# Reading a Nanobody Interface on an ABC Transporter ATPase

## The site and the starting binder

How does a small binder hold a surface that is both acidic and greasy? The target here was an ABC transporter ATPase from Cytophagia, possibly a single domain of it; such proteins use ATP to drive transport. The site offered acidic residues (D6, D54, E127, E142) set among hydrophobic ones (F5, V56, F104, L129, L141, L146). A binder facing it has to answer the charge without giving up the nonpolar contact.

The structures were modelled, and every verdict on binding below came from a computed prediction about the interface; nothing was measured.

Target sequence: MIVPFDALPETARVWIYQSDRSLQPGESDIIKSRISGFLEKWTAHGNTLHAGVDIVHAHFIIIGLDESLSGASGCSIDSLFRDLSALGKELNVDFFNRELIAFFVNNKVKLIRRGDLKTFFTEVNAEVLTFNNLVSTKGALEQTWLQAAKFGWLKRYMPTVTV

The binder was a nanobody, numbered sequentially along the chain as shown rather than by an antibody scheme.

Starting binder sequence: QVQLVESGGGLVQAGGSLRLSCAASGAPYKLIAMTWFRQAPGKEREFVAAVELALGETTYLPSVKGRFTISRDNAKNTVYLQMSSLKPEDTAVYYCGGSEVLGGRRASDIDYWGQGTQVTVSS

Computed backbone of the complex, before any changes:
Amino acid sequence: MIVPFDALPETARVWIYQSDRSLQPGESDIIKSRISGFLEKWTAHGNTLHAGVDIVHAHFIIIGLDESLSGASGCSIDSLFRDLSALGKELNVDFFNRELIAFFVNNKVKLIRRGDLKTFFTEVNAEVLTFNNLVSTKGALEQTWLQAAKFGWLKRYMPTVTV
Amino acid sequence: QVQLVESGGGLVQAGGSLRLSCAASGAPYKLIAMTWFRQAPGKEREFVAAVELALGETTYLPSVKGRFTISRDNAKNTVYLQMSSLKPEDTAVYYCGGSEVLGGRRASDIDYWGQGTQVTVSS
Repeated sequence: MIVPFDALPETARVWIYQSDRSLQPGESDIIKSRISGFLEKWTAHGNTLHAGVDIVHAHFIIIGLDESLSGASGCSIDSLFRDLSALGKELNVDFFNRELIAFFVNNKVKLIRRGDLKTFFTEVNAEVLTFNNLVSTKGALEQTWLQAAKFGWLKRYMPTVTV
Repeated sequence: QVQLVESGGGLVQAGGSLRLSCAASGAPYKLIAMTWFRQAPGKEREFVAAVELALGETTYLPSVKGRFTISRDNAKNTVYLQMSSLKPEDTAVYYCGGSEVLGGRRASDIDYWGQGTQVTVSS
């Protein structure tokens, strides 16, 4: 069953899927419509799942689930993955490329390959904003999704600072 | 949708202080910056102060710098405007703005507006 993403509680479980490119005008509407159609029928163990979808910065598909009613199963998550994979093939977009790290630079999302991170950090400072796609609740999405790169795992790619 | 609700306005004597609050709800994870604007009768909305939500970096209208302080409480998705040494020319409706871009200093950069709260400074 589809619910408005805004109506989901802070305890709602979230998944963030990052596009490998900026989504074009109209593509976000297509994606939102297709995922909403999937979420209308989304179940676990025969129980209806109460879920919503949002698309942010033309790069992030965010799925939220109110687990207070019914939680997702492994099969439920696999079916979501398959729906997103099929949609990605239709649109020639990859939602699952873990080698791409998103930064917010000049008011746009900039994607940097993991292998290029050390070079990138010679060109920007440690306070460059990045997206922590590992947040797992709507509450964490609201608090810690966008953060300075120096506060997370990216610190190891930064130039060494002497005292 | 992001919803913004202002509070804390009122009538105050010149030289006095007020603290405005702006609470963000709905989809606050979309916001990059929150901004205070003000509008006096017959004038355009004027930038007052902005805060970038991840780093806490602030920007001020020169005429209010040193008198006004913008701050944020990330846990509450709330931004404050502490106003001190108020002058009659500070009289305006104060609006909270939220933007999905850095800066947020121009009204055209604001994606979400609150309803406004009146601040009146008497001489």

In the starting model, CDR1 of the binder did much of the work. Its Y29 lay against target residues F5, V56, I62, L141, E142 and W145 and hydrogen-bonded to D54, while its K30 formed a salt bridge with D54. CDR2 reached target L129 and E127 through A54 and L55, with E57 placing a like charge near E127. CDR3 met F104 and N107 through V101 and L102.

Each design below was compared with the incumbent, the best design so far, and replaced it only if predicted to bind better.

## CDR1 over the D54 strand

The first design carried K30D in CDR1 and E100D in CDR3. Versus the incumbent, the K30D/E100D variant was probably the weaker binder, by a large margin. K30 had paired with target D54 and rested on V56, and E100 had only grazed H57 and F104. The model gave no trustworthy placement for either new side chain, so their contacts cannot be read. A likely reason is charge: an aspartate at position 30 would face D54 with the same sign. The effect of E100D was not separated. The incumbent stayed.

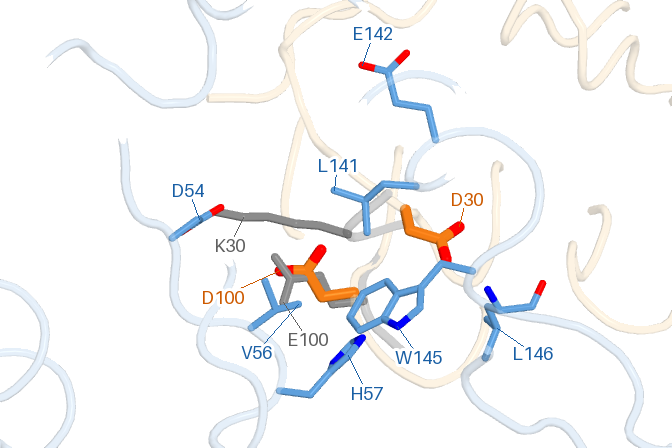
Close-up of K30D/E100D laid onto the earlier design's pose, with the old side chains gray, the new ones orange, and target residues including D54, V56 and H57 blue. The close-ups each come from a single predicted structure, whose polar contacts are dashed; the discussion ignores those that don't recur across predictions.

Next came P28R/Y29M, both in CDR1. Predicted outcome: a binder likely looser than the incumbent. R28 kept the contact that P28 had made with target E142. M29 still lay against F5, V56, L141, E142 and W145, but it no longer touched I62 and had lost the hydrogen bond to D54. Methionine is nonpolar and cannot replace that bond, which may explain the drop, though the two substitutions were never tested apart. The incumbent stayed.

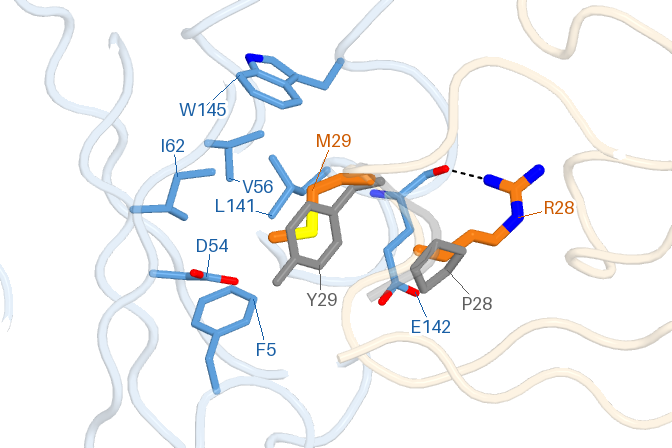
Close-up of P28R/Y29M, with target residues F5, D54, V56, I62, L141, E142 and W145.

## CDR3 beside F104 and N107

The following design paired V101I with R106K, both in CDR3. The binder with V101I/R106K was predicted to be a stronger hit than the incumbent. I101 rested on target N107 just as V101 had, and position 106 had no steady target contact before or after. Isoleucine is slightly larger than valine and may fill the space beside N107 a little better, but the listed contacts did not change and so do not really explain the gain. Both substitutions were carried forward.

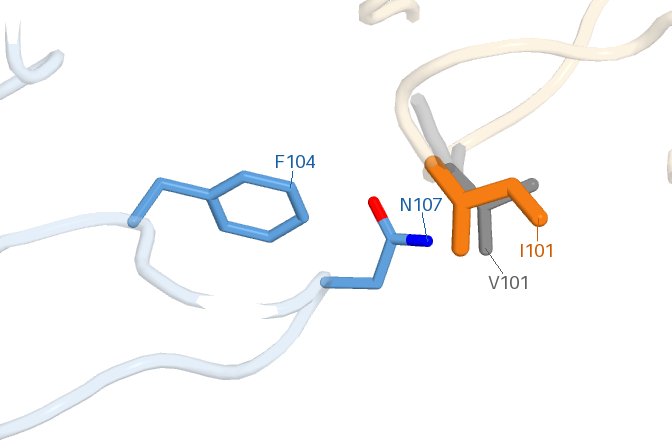
Close-up of V101I, with target residues F104 and N107.

G26I in CDR1 was then joined to L102P in CDR3. G26I/L102P on the target: a probable impairment, and a large one. G26 had merely brushed target D6 and K138, whereas I26 settled against D6. L102 had packed on F104 and made a backbone hydrogen bond to N107; P102 touched both residues but lacked that bond. Its loss is a plausible cause, though G26I may have contributed. Elsewhere, binder E100 gained contact with H57 and N77 lost its hydrogen bond to E142. The incumbent stayed.

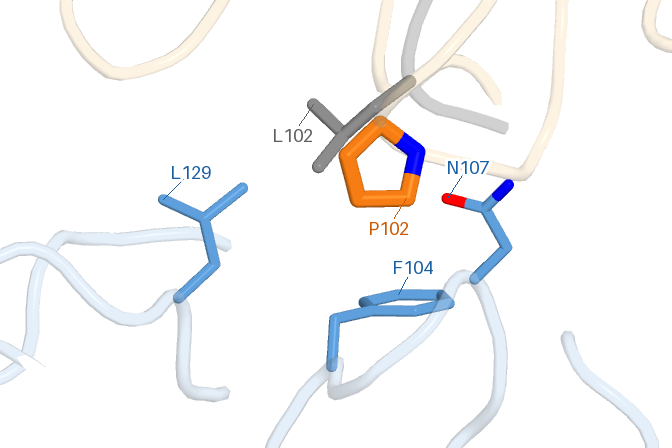
Close-up of L102P, with target residues F104, N107 and L129.

I32T in CDR1 came with E100D in CDR3. I32T/E100D was predicted to be strongly unfavorable for binding. I32 had packed on target H57, F104 and L146, and E100 had lightly touched the first two. Neither replacement was placed reliably. Threonine is more polar than isoleucine and would probably suit F104 and L146 less well, but E100D clouds the verdict. The incumbent stayed.

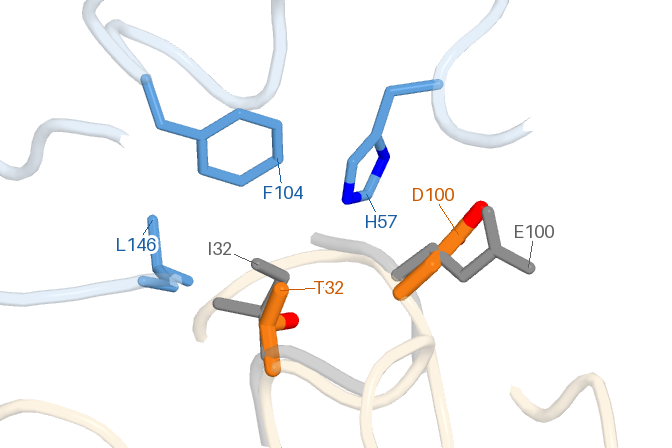
Close-up of I32T/E100D, with target residues H57, F104 and L146.

A33S in CDR1 was combined with I110V in CDR3. The A33S/I110V variant was thought to leave this binder just as able to bind the target. Neither position had a steady target contact before or after, and both changes were small, which fits the flat prediction. The incumbent stayed.

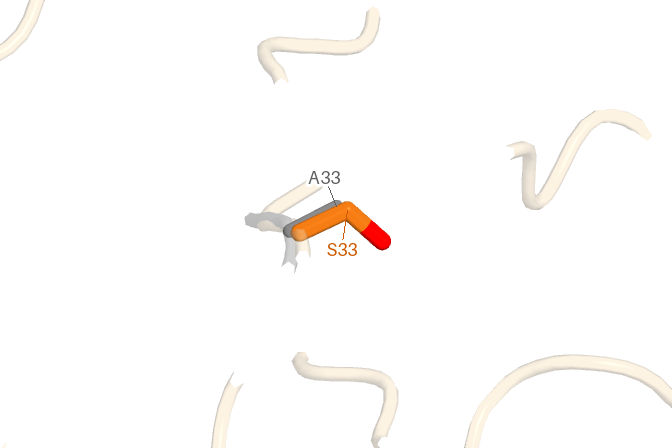
Close-up of A33S, where no target residue is close enough to be drawn.

## The acidic spots at E142 and E127

P28S in CDR1 was tried with E52R in CDR2. Versus the incumbent, the P28S/E52R variant was probably the weaker binder. P28 had packed on target E142, which S28 hardly reached; serine's small size is a likely reason. E52 had brushed L129, and R52 had no steady contact. Two framework hydrogen bonds also vanished, from the backbone of N74 to Q143 and from N77 to E142. E57 moved away from E127, which should have eased a repulsion but evidently did not compensate. The incumbent stayed.

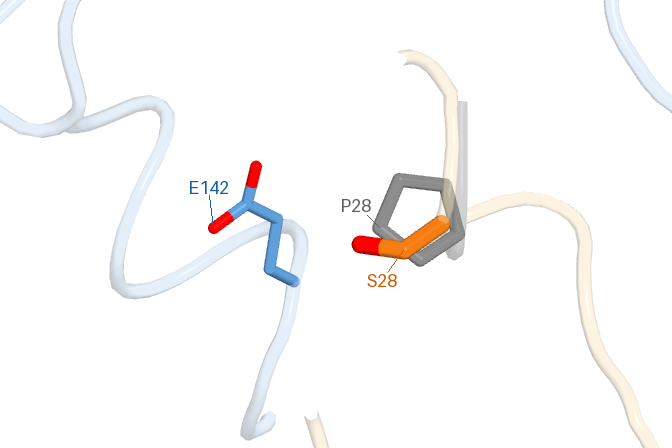
Close-up of P28S, with target residue E142.

Another design joined P28I in CDR1 to E57K in CDR2. Predicted outcome: a binder likely tighter than the incumbent. I28 kept the packing on target E142. At position 57 a glutamate facing E127 with like charge became a lysine in a salt bridge with it, and turning repulsion into attraction is a reasonable explanation, though P28I may share the credit. L102 also gained contact with L129, while N77 lost its hydrogen bond to E142. Both substitutions were carried forward.

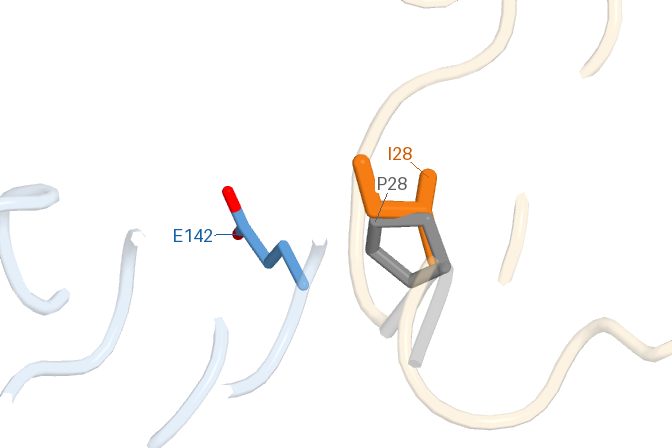
Close-up of P28I, with target residue E142.

## Arginine, leucine and the D54 to L129 span

K30R and M34V in CDR1 were combined with G104V in CDR3. The binder with K30R/M34V/G104V was predicted to be a stronger hit than the incumbent. R30 kept the salt bridge with target D54 and the packing on V56, and its side chain added a hydrogen bond to the backbone of I55. That extra bond is the likeliest visible reason, since positions 34 and 104 had no steady target contact in either version; still, their share is unknown. L102 lost its contact with L129. All three substitutions were carried forward.

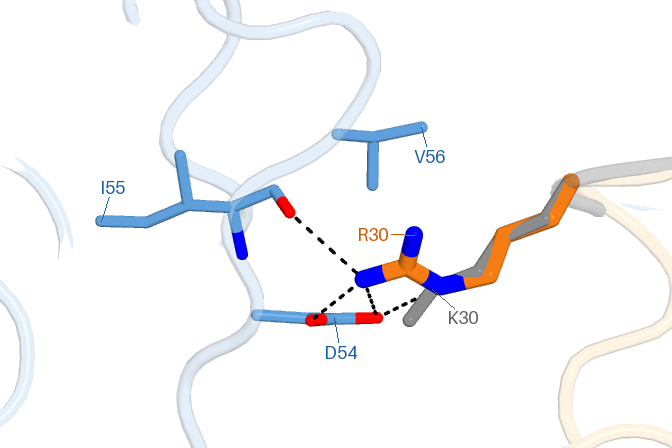
Close-up of K30R, with target residues D54, I55 and V56.

I28Q in CDR1, L55F in CDR2 and E100F in CDR3 came together. I28Q/L55F/E100F on the target: a probable impairment, and a large one. Q28 scarcely met target E142, where I28 had packed. L55 had rested on E127 and L129; F55 kept E127 but otherwise shifted to A148, K150 and F151. F100 only grazed F104. Binder Q1 gained a backbone hydrogen bond to D6, and E52 gained packing on L129. Against that, Y29 left V56 and R30 lost its bond to the I55 backbone. Phenylalanine's bulk may have disturbed the neighboring contacts, but three simultaneous changes leave the cause open. The incumbent stayed.

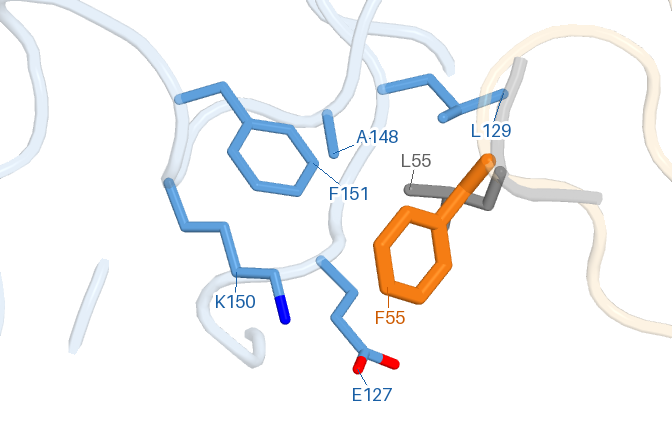
Close-up of L55F, with target residues E127, L129, A148, K150 and F151.

R105T and I110V, both in CDR3, followed. R105T/I110V was predicted to be neutral for binding. Neither position had a steady target contact before or after, so even the loss of arginine's charge at 105 had no visible partner to affect. The incumbent stayed.

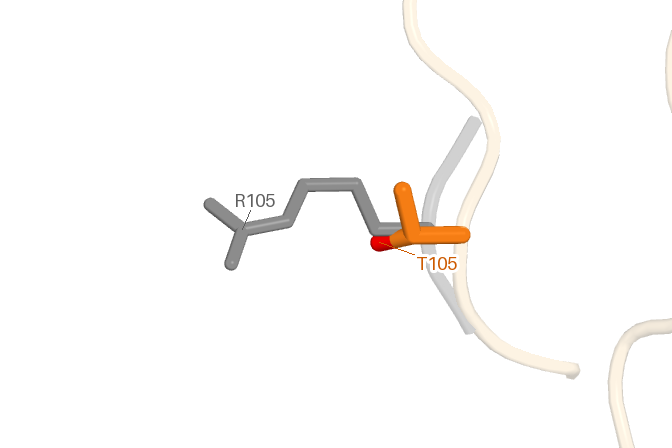
Close-up of R105T, where no target residue is close enough to be drawn.

## Y29 and its neighbors

Y29F in CDR1 was paired with E100D in CDR3. The Y29F/E100D variant was thought to leave this binder far less able to bind the target. F29 kept the contacts with target F5, D54, V56, L141 and E142 and even added I62, but the hydrogen bond to D54 was gone. D100 grazed H57 and F104 much as E100 had. Phenylalanine lacks tyrosine's hydroxyl, so the lost bond is the natural suspect, yet the size of the drop exceeds what these contacts clearly account for. The incumbent stayed.

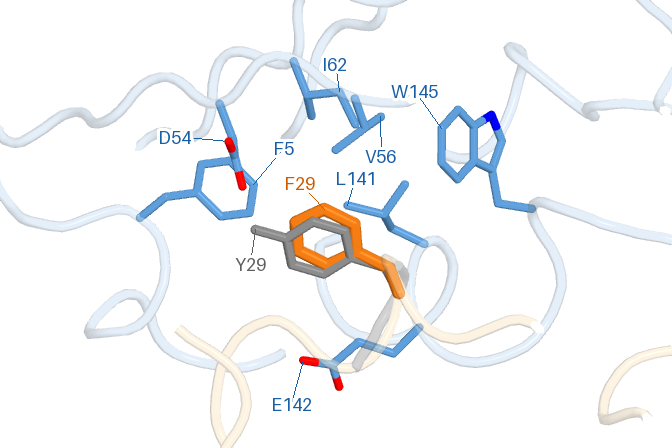
Close-up of Y29F, with target residues F5, D54, V56, I62, L141, E142 and W145.

Y29A in CDR1, A54L in CDR2 and E100D in CDR3 made up another design. Versus the incumbent, the Y29A/A54L/E100D variant was probably the weaker binder, by a large margin. Y29 had its broad contact and its bond to target D54, A54 had packed on L129 and L146, and E100 had made light contact with H57 and F104. The model placed none of the replacements with confidence. Alanine has neither the aromatic ring nor the hydroxyl, a likely part of the loss, but the three changes cannot be separated. The incumbent stayed.

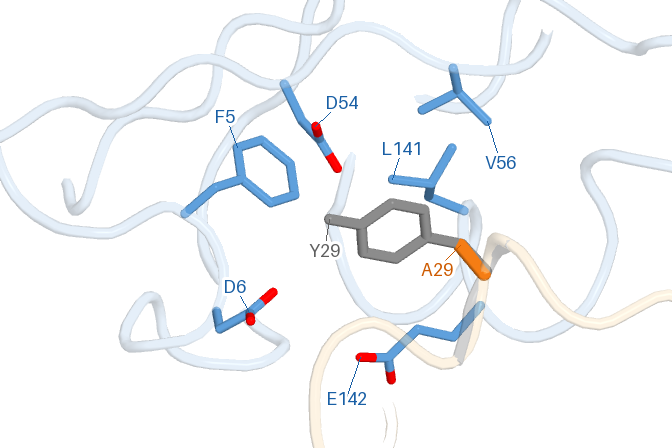
Close-up of Y29A laid onto the earlier design's pose, with target residues F5, D6, D54, V56, L141 and E142.

R30L in CDR1 was joined to A54Y in CDR2. Predicted outcome: a binder likely looser than the incumbent. L30 still packed on target V56 but lost both the salt bridge with D54 and the bond to the I55 backbone. Y54 kept L146 and gave up L129. Nearby, I32 lost H57 and L146, and L55 lost E127. An uncharged leucine cannot answer D54, a probable contributor alongside whatever the bulkier Y54 did. The incumbent stayed.

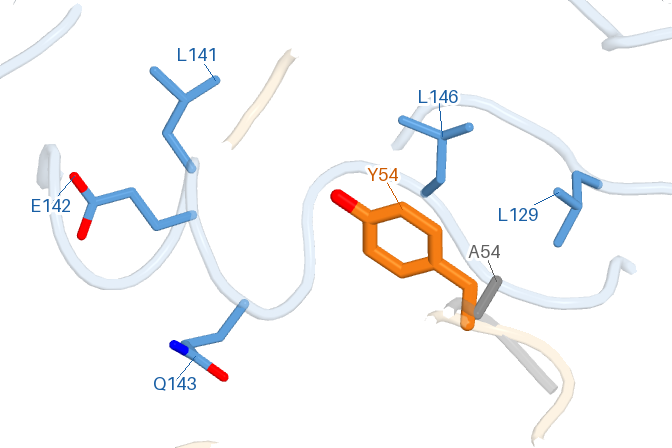
Close-up of A54Y, with target residues L129, L141, E142, Q143 and L146.

## The CDR2 edge and the start of CDR1

L55T in CDR2 was tried with A107V in CDR3. The binder with L55T/A107V was predicted to be a comparable hit to the incumbent. T55 lost the packing on target E127 and only skimmed L129, while position 107 had no steady contact in either version. Leucine's contacts at position 55 therefore seem to matter less than they look, unless A107V quietly offset their loss. The incumbent stayed.

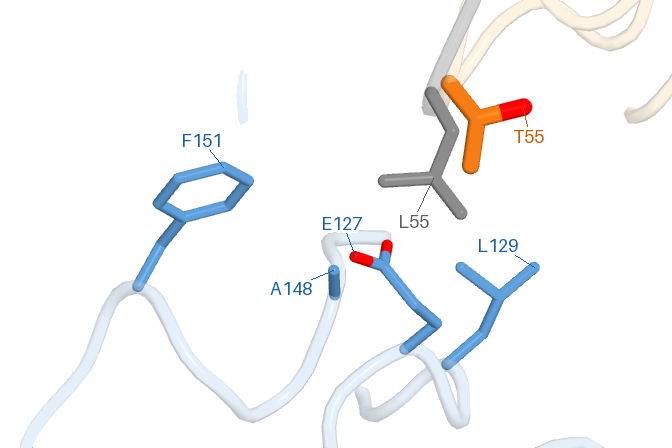
Close-up of L55T, with target residues E127, L129, A148 and F151.

I28Y in CDR1, L55M in CDR2 and L102I in CDR3 were combined next. I28Y/L55M/L102I on the target: a probable impairment. Y28 hardly touched target E142. M55 kept E127 but exchanged L129 for A148 and F151. I102 retained the backbone hydrogen bond to N107 and lost the packing on F104. E100 gained H57, while N77 lost its hydrogen bond to Q143. The weakened contacts at E142 and F104 are reasonable suspects, but no single change can be blamed. The incumbent stayed.

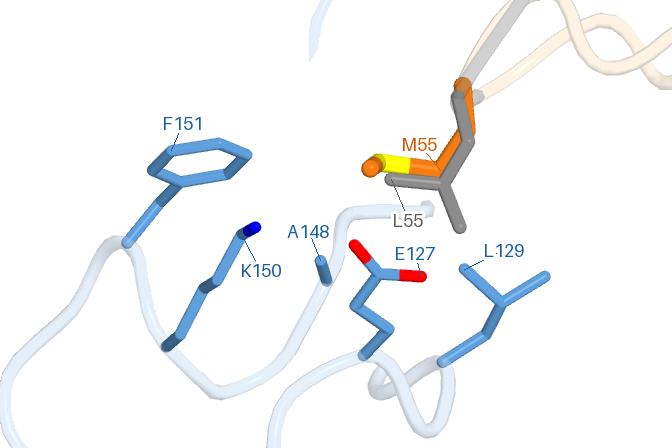
Close-up of L55M, with target residues E127, L129, A148, K150 and F151.

G26R and R30K, both in CDR1, formed the next design. G26R/R30K was predicted to be unfavorable for binding. R26 packed on target D6, which G26 had only brushed, and Q1 gained a backbone hydrogen bond to D6. K30 kept the salt bridge with D54 and the packing on V56 but lost the bond to the I55 backbone. Y29 also left D54, and L55 left E127. The missing arginine bond probably contributed, and the new contacts at D6 did not make up the difference. The incumbent stayed.

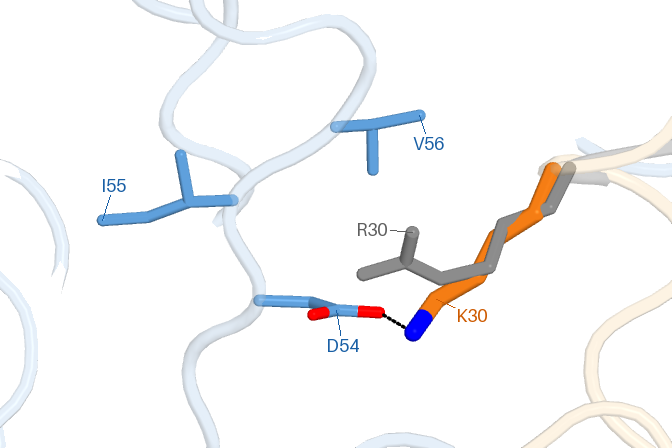
Close-up of R30K, with target residues D54, I55 and V56.

## The assembled interface

The overall best was therefore the design that introduced K30R/M34V/G104V on top of P28I/E57K and V101I/R106K. It was predicted to bind far better than the starting binder, with a confidently modelled interface.

Final binder sequence: QVQLVESGGGLVQAGGSLRLSCAASGAIYRLIAVTWFRQAPGKEREFVAAVELALGKTTYLPSVKGRFTISRDNAKNTVYLQMSSLKPEDTAVYYCGGSEILGVRKASDIDYWGQGTQVTVSS

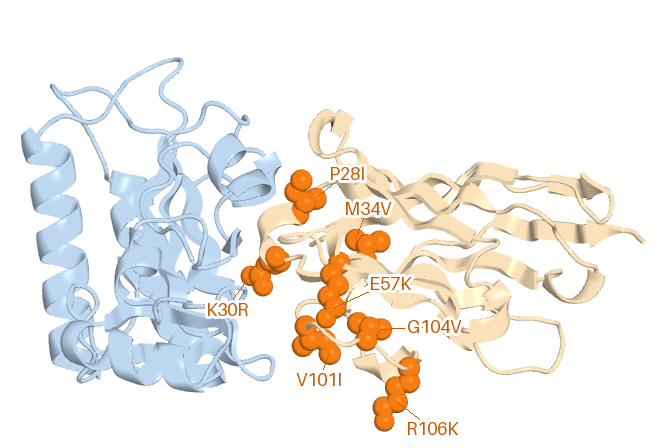
The whole final complex, with the target pale blue, the binder pale orange, and the side chains that differ from the start as orange spheres.

## What this target wants from a binder

The predictions favor a CDR1 that answers charge and grease together. Position 30 wants a positive side chain to meet target D54, with arginine favored over lysine for its added bond to the I55 backbone; aspartate and leucine both fared worse, though always with other changes alongside. Position 29 favors tyrosine: phenylalanine, methionine and alanine all came in designs predicted to be weaker. Position 28 favors isoleucine against E142, while serine, glutamine and tyrosine lost most of that contact, and arginine kept it without a predicted gain. Position 32 probably wants a hydrophobic side chain near F104 and L146, on the evidence of a single combined test.

In CDR3, leucine at 102 is the best-supported choice, packing on F104 while its backbone bonds to N107, and isoleucine at 101 is a reasonable partner. In CDR2, a lysine at 57 suits E127 better than a glutamate appears to, and a small alanine at 54 is the safer choice. Position 55 looks more forgiving, since threonine was predicted to cost nothing, though larger replacements there came in weaker designs.

What to avoid is negative charge facing D54 or E127, and proline at 102. E100D deserves caution too: every design carrying it was predicted to be much weaker, but never without another substitution at a contact position, so its own effect remains unknown.